# A minibinder at the helical surface of YdaF

The starting design was a 78-residue minibinder with four helices, set against a mostly helical patch of YdaF, a putative ribosomal N-acetyltransferase from Gammaproteobacteria.

Target sequence: MTFLPSFKPPYYAVVLTSTLLLDDMSYHVMMSKLSDQAKVESGFLGEEKYDGESSIFITYWSDRKYAEAWKENKVLNRVLYLGEQFWFQSHALRLMEVLDDRLFIQSQAPDYASRFPYIETERGILKVLDRSQVSLLQQYVQQEKDFFAPWEPERSESYYSLEVCQLRVEEMRRNFLEDKAVTLCFLTKDEQRILGYANYSNIVRGVFEACHLGYSLREGEQGKGLMHEALTAGNEYMHKQSGIHRIQANYMPRNEKSAAVLARLGFVKEGMARDYLKINGQWEDHVLTSLVFSH

Starting binder sequence: SGHKYNFRNPNELFSKLVVVADGAKDKAESRRLAEDVVRGSNIDQVREVFHRALGVSRSASLDEILRQIDDLYDYLFG

Co-folded model of the target and the binder:
């Protein structure tokens, strides 16, 4: 659950307000880098960013001296200069002292939106994991190791360590931001347990607008329609929000459960990939399938 | 036009350069992607972008601009 920033006064805000001539990915890339820079500066308390017809970016500082240093920060001034050349119709930069602070939080607070996917289904949530959820990933891969082994490439023991799981969560988050992959973990409604995941990888844009799908579900959750529920929602997200036209999914011929799930989702067989993956020391053929969305 | 990239104005070209640099796995890939954009674009738009961003001459040669690509990356992300 994400709360609005609130701190003990007095504290200081540096407020950038702007109207844009060009509101595209380049502006947001540079604003993201500015946000990342602020977070590593001394005295940084937090930030707020709002985009609409006008843009507002607020950074909060524990002492005036840190806010003053932020105003002189080279990254901030570089972004302001580039904005003057390419993005801004107008902008203002203001230093403010916060003298009083009141925060209200609803006791039954709704989920807050984030820039990462958060998709509610009937029985769960599909999302990209946040950094606080690394242990859930570790538990999932450790607990399901033996169940997944017949169907997956061989893994080193370090794969199941907390350290490698942390690197994997950072990679999943980075891959989403870079439009390389969308890794959706399927969680219980309370977000305390991973039921499975849907990994939409190898995203290719332009004339292809396609990706590959890999997925898994816990052994104890089989036979309840949970994978179909998750993939229905994930495939719709990839089409409607991500603009994907075609999803490819491949399975070993003896994997009848995957064949049934994919067929029910409307995937159509297209062929056979010979020696597609090495699984448990053996090269395995895979059935090639695809789902193509209509316009 | 006869260019690989047909931006309506220099601001759209600048936007493309930022996006390819951000999406690159390292500085060497960023350079290759940016060179493709620069070589494939209207030279007057490229000159204007590098002039506004780095102060490069509006009459700079293509070779001079190509040598400035790493400086642009460092300016954006350094």
């Amino acid at each position: 659950m994400t709360f609005l920033p609130s701190f003990k006064p007095p504290y200081y805000a540096v407020v950038l307000t702007s109207t844009l001539l060009l509101d595209d990915m380049s502006y947001h890339v540079m604003m993201s880098k500015l946000s990342d820079q602020a977070k590593v500066e001394s005295g940084f308390l937090g930030e707020e960013k709002y985009d609409g017809e006008s843009s507002i970016f607020i950074t909060y500082w524990s002492d005036r001296k840190y806010a003053e240093a932020w105003k002189e920060n080279k990254v901030l001034n570089r972004v302001l200069y580039l904005g003057e050349q390419f993005w801004f119709q107008s902008h203002a930069l203001r230093l403010m002292e916060v003298l009083d602070d009141r925060l209200f939080i609803q006791s039954q607070a709704p989920d807050y939106a984030s820039r990462f996917p958060y998709i509610e289904t009937e029985r769960g949530i599909l999302k990209v994991l946040d950094r606080s959820q690394v242990s859930l990933l570790q538990q999932y891969v450790q607990q399901e190791k033996d169940f997944f082994a017949p169907w997956e490439p061989e893994r080193s023991e370090s794969y199941y360590s907390l350290e490698v799981c942390q690197l994997r969560v950072e990679e999943m988050r980075r891959n989403f931001l870079e439009d390389k992959a969308v890794t959706l973990c399927f969680l219980t409604k309370d977000e305390q347990r991973i039921l499975g995941y849907a990994n939409y990888s190898n995203i290719v844009r332009g004339v292809f607008e396609a990706c590959h799908l890999g997925y898994s579900l816990r052994e104890g959750e089989q036979g309840k329609g949970l994978m179909h529920e998750a993939l229905t929602a994930g495939n719709e997200y990839m089409h409607k929000q991500s603009g994907i036209h075609r999803i490819q999914a491949n399975y070993m011929p003896r994997n009848e459960k995957s064949a049934a799930v994919l067929a029910r989702l409307g995937f159509v067989k297209e062929g056979m990939a010979r020696d597609y993956l090495k699984i448990n020391g053996q090269w395995e053929d895979h059935v090639l399938t695809s789902l193509v969305f209509s316009h | 036009s006869g260019h690989k990239y047909n931006f309506r104005n220099p601001n759209e070209l600048f936007s493309k350069l930022v996006v390819v640099a951000d999406g690159a796995k390292d500085k060497a890939e960023s350079r290759r992607l940016a060179e493709d954009v620069v070589r494939g674009s209207n030279i007057d738009q490229v000159r204007e972008v590098f002039h506004r961003a780095l102060g490069v001459s509006r009459s700079a040669s293509l070779d001079e601009i190509l040598r400035q690509i790493d400086d642009l990356y460092d300016y954006l992300f350094g």

All structures and changes in binding described here were predicted, and none was measured. Residues belong to the binder unless marked as the target's.

On helix 1, Phe14 rested against target Leu82, Phe86 and Trp87, Val18 lay on target Ser26, Val29 and Met30, and Asp22 formed a salt bridge with target Lys33. Arg52 on helix 3 reached target Tyr81, Gln85 and Phe86. On helix 4, Tyr75 met target Arg78 and Leu82, Leu76 touched target Met30, and Phe77 leaned on target Lys33.

## Helix 1 and its flanking contacts

Step 1, p.Asn11Met/p.Val19Asp, ranked far worse than the starting design. Asn11 had hydrogen-bonded to the backbone of target Phe86, and Val19 had touched target Met25 and Ser26. The variant could not be placed reliably, so a lost hydrogen bond and a partly buried charge were only possible explanations.

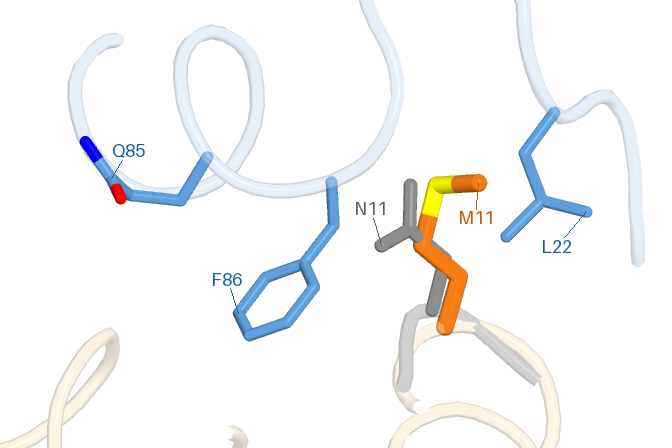
The p.Asn11Met substitution, with the old side chain gray, the new one orange, and target Leu22, Gln85 and Phe86 blue. Dashes in these pictures mark polar contacts in a single prediction; the text goes by what most predictions agree on, which may be fewer bonds.

Step 2, p.Ser15Asn/p.Ala53Val, outperformed the start in silico and became the running best. Ser15 had hydrogen-bonded to target Asp24 and Ser26; Asn15 lay against both and bonded to the backbone of target Met25 and Ser26. Val53 settled onto target Leu82 and Phe86, which alanine had only grazed. Either the backbone bonds or the fuller hydrophobic packing could have helped.

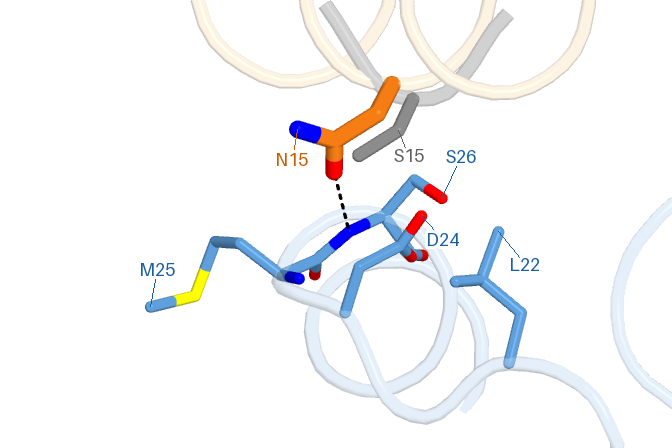
The p.Ser15Asn substitution beside target Leu22, Asp24, Met25 and Ser26.

In step 3, p.Leu76Glu/p.Phe77Val was strongly disfavored by the calculation. Position 76 left target Met30 for target Val75, while Val77 lost the phenylalanine's contacts with target Val29 and Lys33. The Tyr75 backbone also lost its hydrogen bond to target Arg78. A carboxylate probably suited this nonpolar patch poorly, though the smaller residue at 77 may have shared the blame.

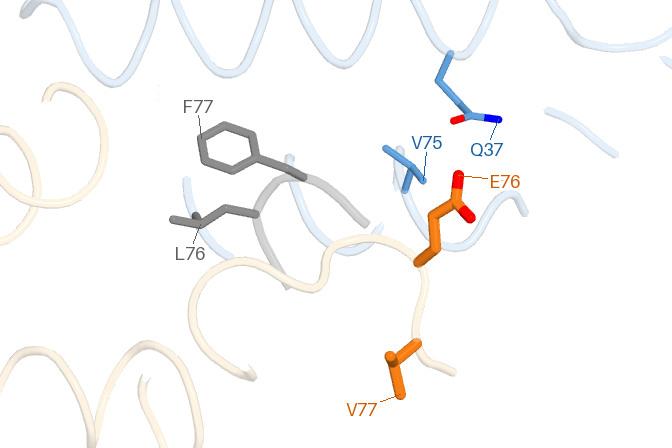
The p.Leu76Glu/p.Phe77Val pair near target Gln37 and Val75, with the old binder laid onto the new pose.

The predicted effect of step 4, p.Asp22Asn/p.Arg52Trp, was strongly negative. Asn22 still touched target Val29 but could not keep the salt bridge to target Lys33. Trp52 stayed against target Gln85, yet lost arginine's hydrogen bond to that residue's backbone and its contact with target Phe86. Losses at either position may have mattered.

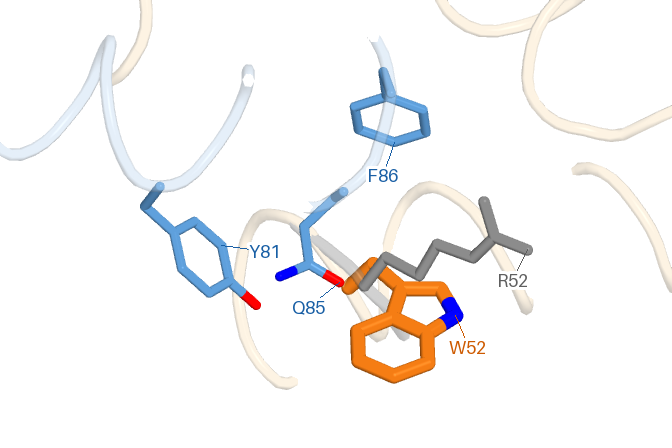
The p.Arg52Trp substitution with target Tyr81, Gln85 and Phe86.

Step 5, p.Asn15Val/p.Arg52Gly, underperformed badly in silico, and no dependable complex emerged. Neither replacement had a side chain able to hydrogen-bond to the target backbone as before, and glycine may also have loosened helix 3.

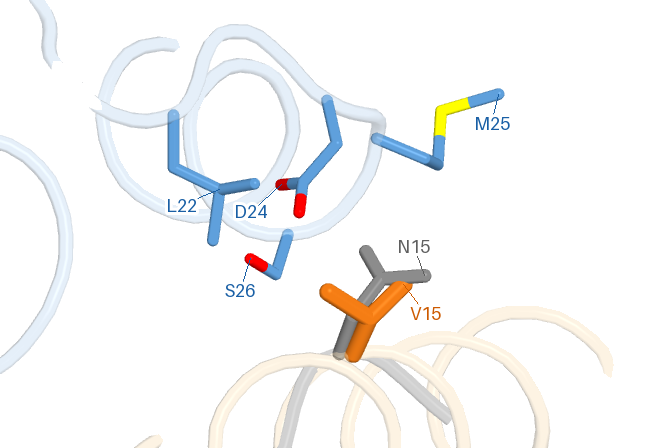
The p.Asn15Val substitution near target Asp24, Met25 and Ser26.

Step 6, p.Asn15Ser/p.Ser30Ala/p.Val53Ala, ranked far below the running best. Ser15 returned to its original hydrogen bonds, and Ala53 again fell short of packing against target Leu82 and Phe86. Position 30 had no lasting target contact in either form. This supported Asn15 and Val53 as a pair, without separating them or excluding a cost from Ala30.

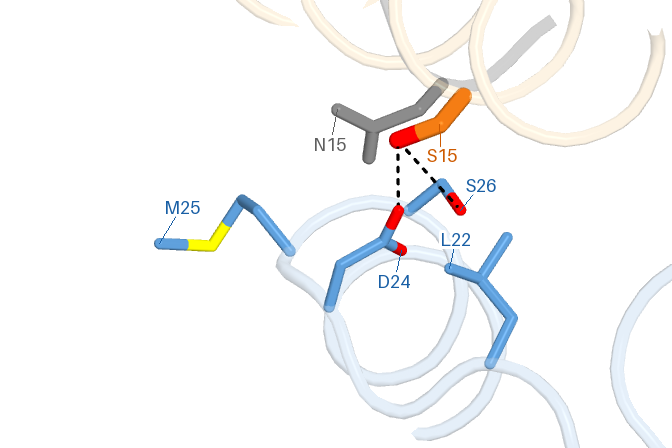
The p.Asn15Ser substitution beside target Asp24, Met25 and Ser26.

## The hydrophobic center and the C-terminus

Step 7, p.Val20Leu/p.Phe77Met, left the ranking essentially unchanged and was not kept. Position 20 stayed off the interface. Met77 preserved the contact with target Lys33 but dropped that with target Val29, suggesting that an aromatic ring was dispensable here.

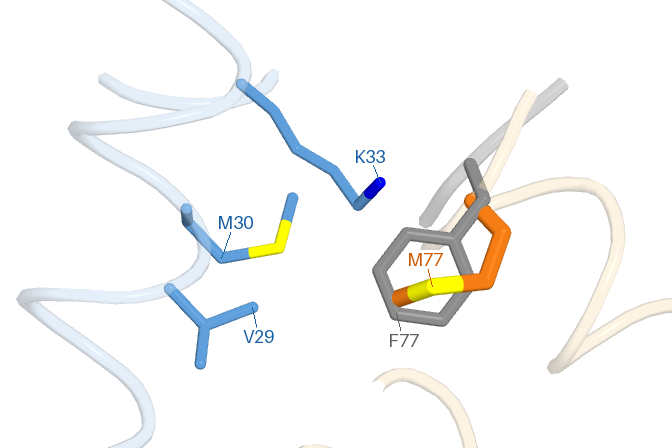
The p.Phe77Met substitution with target Val29, Met30 and Lys33.

Step 8, p.Phe14Met/p.Leu76Tyr, was expected to reduce affinity sharply. Phe14 had touched target Ser26, Leu82, Phe86 and Trp87, whereas Met14 reached only target Phe86. Tyr76 kept target Met30, spread onto target Ser26, Val29 and Leu82, and hydrogen-bonded to the target's backbone, while Val53 lost target Leu82. The new contacts may not have made up for the missing ring, or tyrosine may itself have crowded the center.

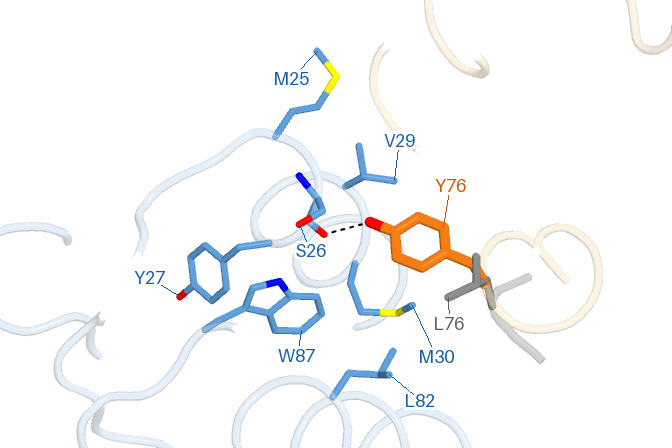
The p.Leu76Tyr substitution among target residues including Ser26, Val29, Met30 and Leu82.

In step 9, p.Ser30Phe/p.Phe77Met/p.Gly78Trp was favored by the calculation, and all three substitutions were carried forward. The terminal glycine had merely brushed target Arg78. Trp78 lay against target Met30, Lys33, Val75 and Val79 and hydrogen-bonded to target Gln37, a setting suited to a broad nonpolar ring bearing an NH donor. The Met77 backbone gained a hydrogen bond to target Lys33, Phe30 made no steady contact, and Asn11 lost its bond to target Phe86. Tryptophan was the likeliest contributor, although it was not tested alone.

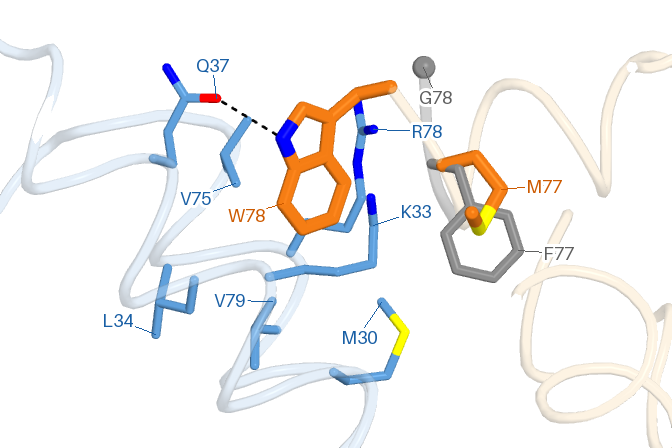
The p.Phe77Met/p.Gly78Trp pair with target residues including Met30, Lys33, Gln37, Val75 and Val79.

Step 10, p.Phe14Val/p.Leu76His, ranked far worse than the new running best and gave no trustworthy pose. Valine was presumably too short to span target Leu82, Phe86 and Trp87, and histidine brought polarity where leucine had met target Met30.

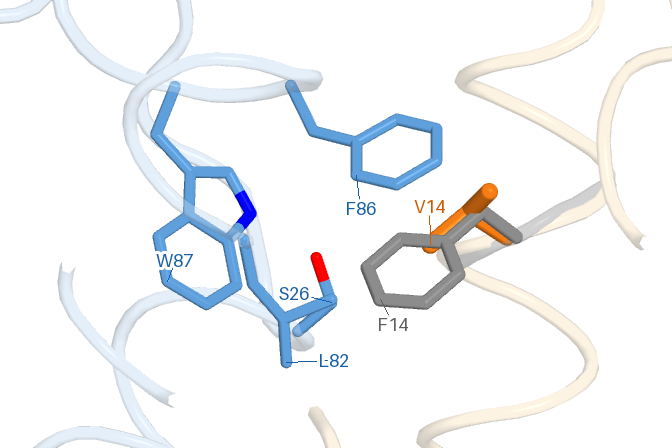
The p.Phe14Val substitution, laid onto the earlier design's pose, with target Ser26, Leu82, Phe86 and Trp87.

For step 11, p.Lys25Glu/p.Ser59Asp/p.Trp78Gly, the predicted effect was large and negative. Gly78 gave up the tryptophan's packing and its bond to target Gln37, and the binder shifted on the target. Loop positions 25 and 59 had no stable target contacts before or after. That pointed toward the loss of Trp78, though the added negative charge could also have played a part.

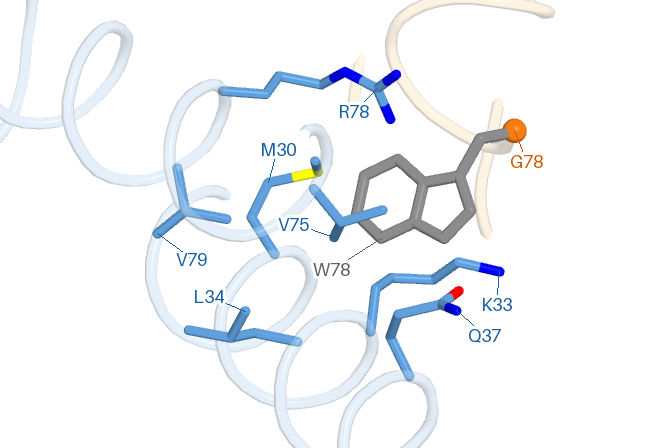
The p.Trp78Gly substitution near target Met30, Lys33, Gln37, Val75 and Val79.

## The helix 1 face and its surroundings

The calculation heavily disfavored step 12, p.Asn11Gln/p.Val18Ile. Gln11 added hydrogen bonds to target Asp24 and the backbone of target Phe86, and Ile18 kept all of valine's partners. Elsewhere, Leu76 lost target Met30, and the Met77 backbone lost its bond to target Lys33. The larger side chains may have eased helix 4 away from the target, outweighing the local gains.

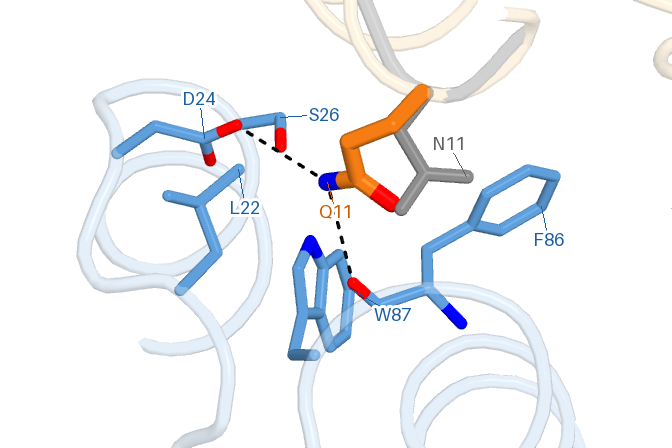
The p.Asn11Gln substitution near target Leu22, Asp24 and Phe86, with the old binder laid onto the new pose.

Step 13, p.Phe14Tyr/p.Trp78Ser, underperformed by a wide margin in silico, leaving the binding geometry uncertain. Tyrosine would have brought a hydroxyl toward target Leu82, Phe86 and Trp87, while serine could hardly have covered the tryptophan's site between target Met30 and Val79. Either change might have been enough.

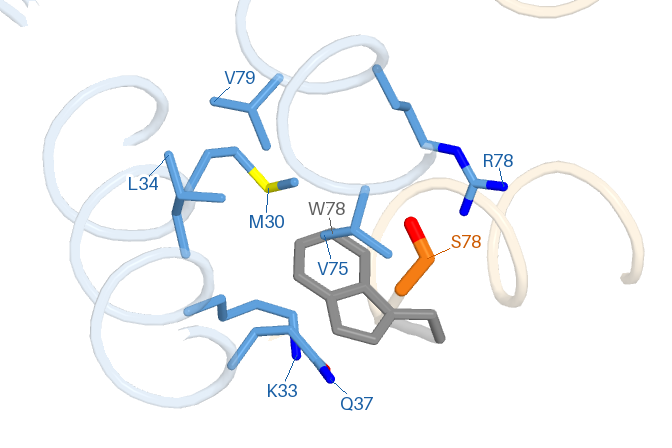
The p.Trp78Ser substitution, laid onto the earlier design's pose, near target Met30, Lys33, Gln37 and Val79.

Step 14, p.Phe14Trp/p.Val53Ile/p.Tyr75Asp, was expected to reduce affinity greatly. No reliable arrangement was found to explain this. All three original residues had touched target Leu82, so enlarging two and replacing the third with a small acid plausibly disturbed their shared packing.

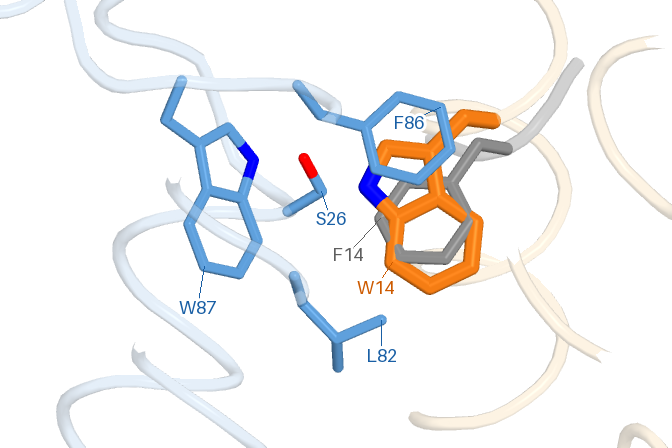
The p.Phe14Trp substitution with target Ser26, Leu82, Phe86 and Trp87.

Step 15, p.Gly23Lys/p.His51Tyr, ranked better and became the running best. Neither position 23 on helix 1 nor position 51 on helix 3 steadily touched the target before or after, so the contacts did not explain the gain. Replacing a helical glycine may have steadied the fold.

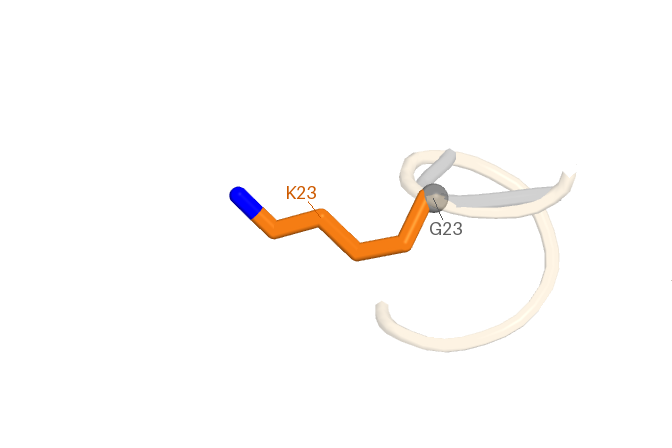
The p.Gly23Lys substitution, with no target residue close enough to be drawn.

Against that design, step 16, p.Phe14Met/p.Val18Leu/p.Met77Ile, ranked far worse, and its placement was unresolved. It removed the ring facing target Trp87, enlarged the residue against target Val29 and put a branched side chain beside target Lys33. Any of these could have spoiled the fit.

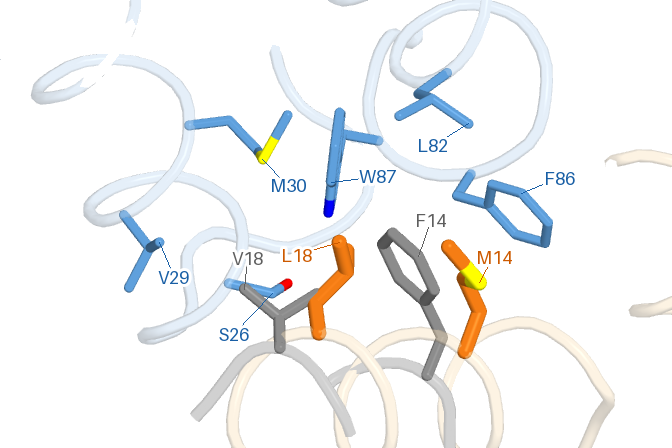
The p.Phe14Met/p.Val18Leu pair with target Ser26, Val29, Met30, Leu82, Phe86 and Trp87.

## The whole interface

The best design overall came from step 15 and ranked far better than the start. It carried p.Ser15Asn/p.Gly23Lys/p.Ser30Phe/p.His51Tyr/p.Ala53Val/p.Phe77Met/p.Gly78Trp.

Final binder sequence: SGHKYNFRNPNELFNKLVVVADKAKDKAEFRRLAEDVVRGSNIDQVREVFYRVLGVSRSASLDEILRQIDDLYDYLMW

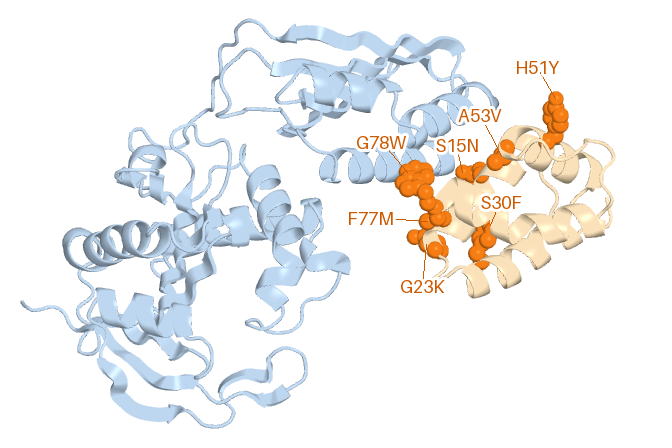
The final complex, with the target pale blue, the binder pale orange and side chains that differ from the start as orange spheres.

The predictions favored a binder that covered two adjoining nonpolar areas with closely fitted side chains. Phe14, Val53 and Tyr75 gathered around target Leu82, with the first two also meeting target Phe86. Val18, Leu76 and Trp78 surrounded target Met30, and the large terminal ring extended to target Val75 and Val79. At the edges, the favored residues were polar ones able to hydrogen-bond to the target backbone, namely Asn15 and Arg52. Position 77 accepted phenylalanine or methionine against target Lys33.

The calculation disfavored every variant that replaced Phe14 or Arg52, enlarged Val18, removed Trp78, made position 76 more polar, or put an acid at 19 or 75. These substitutions always came with others, so their individual costs remained inferences. Extra hydrogen bonds were not enough to improve predicted binding when central hydrophobic contacts were lost alongside them.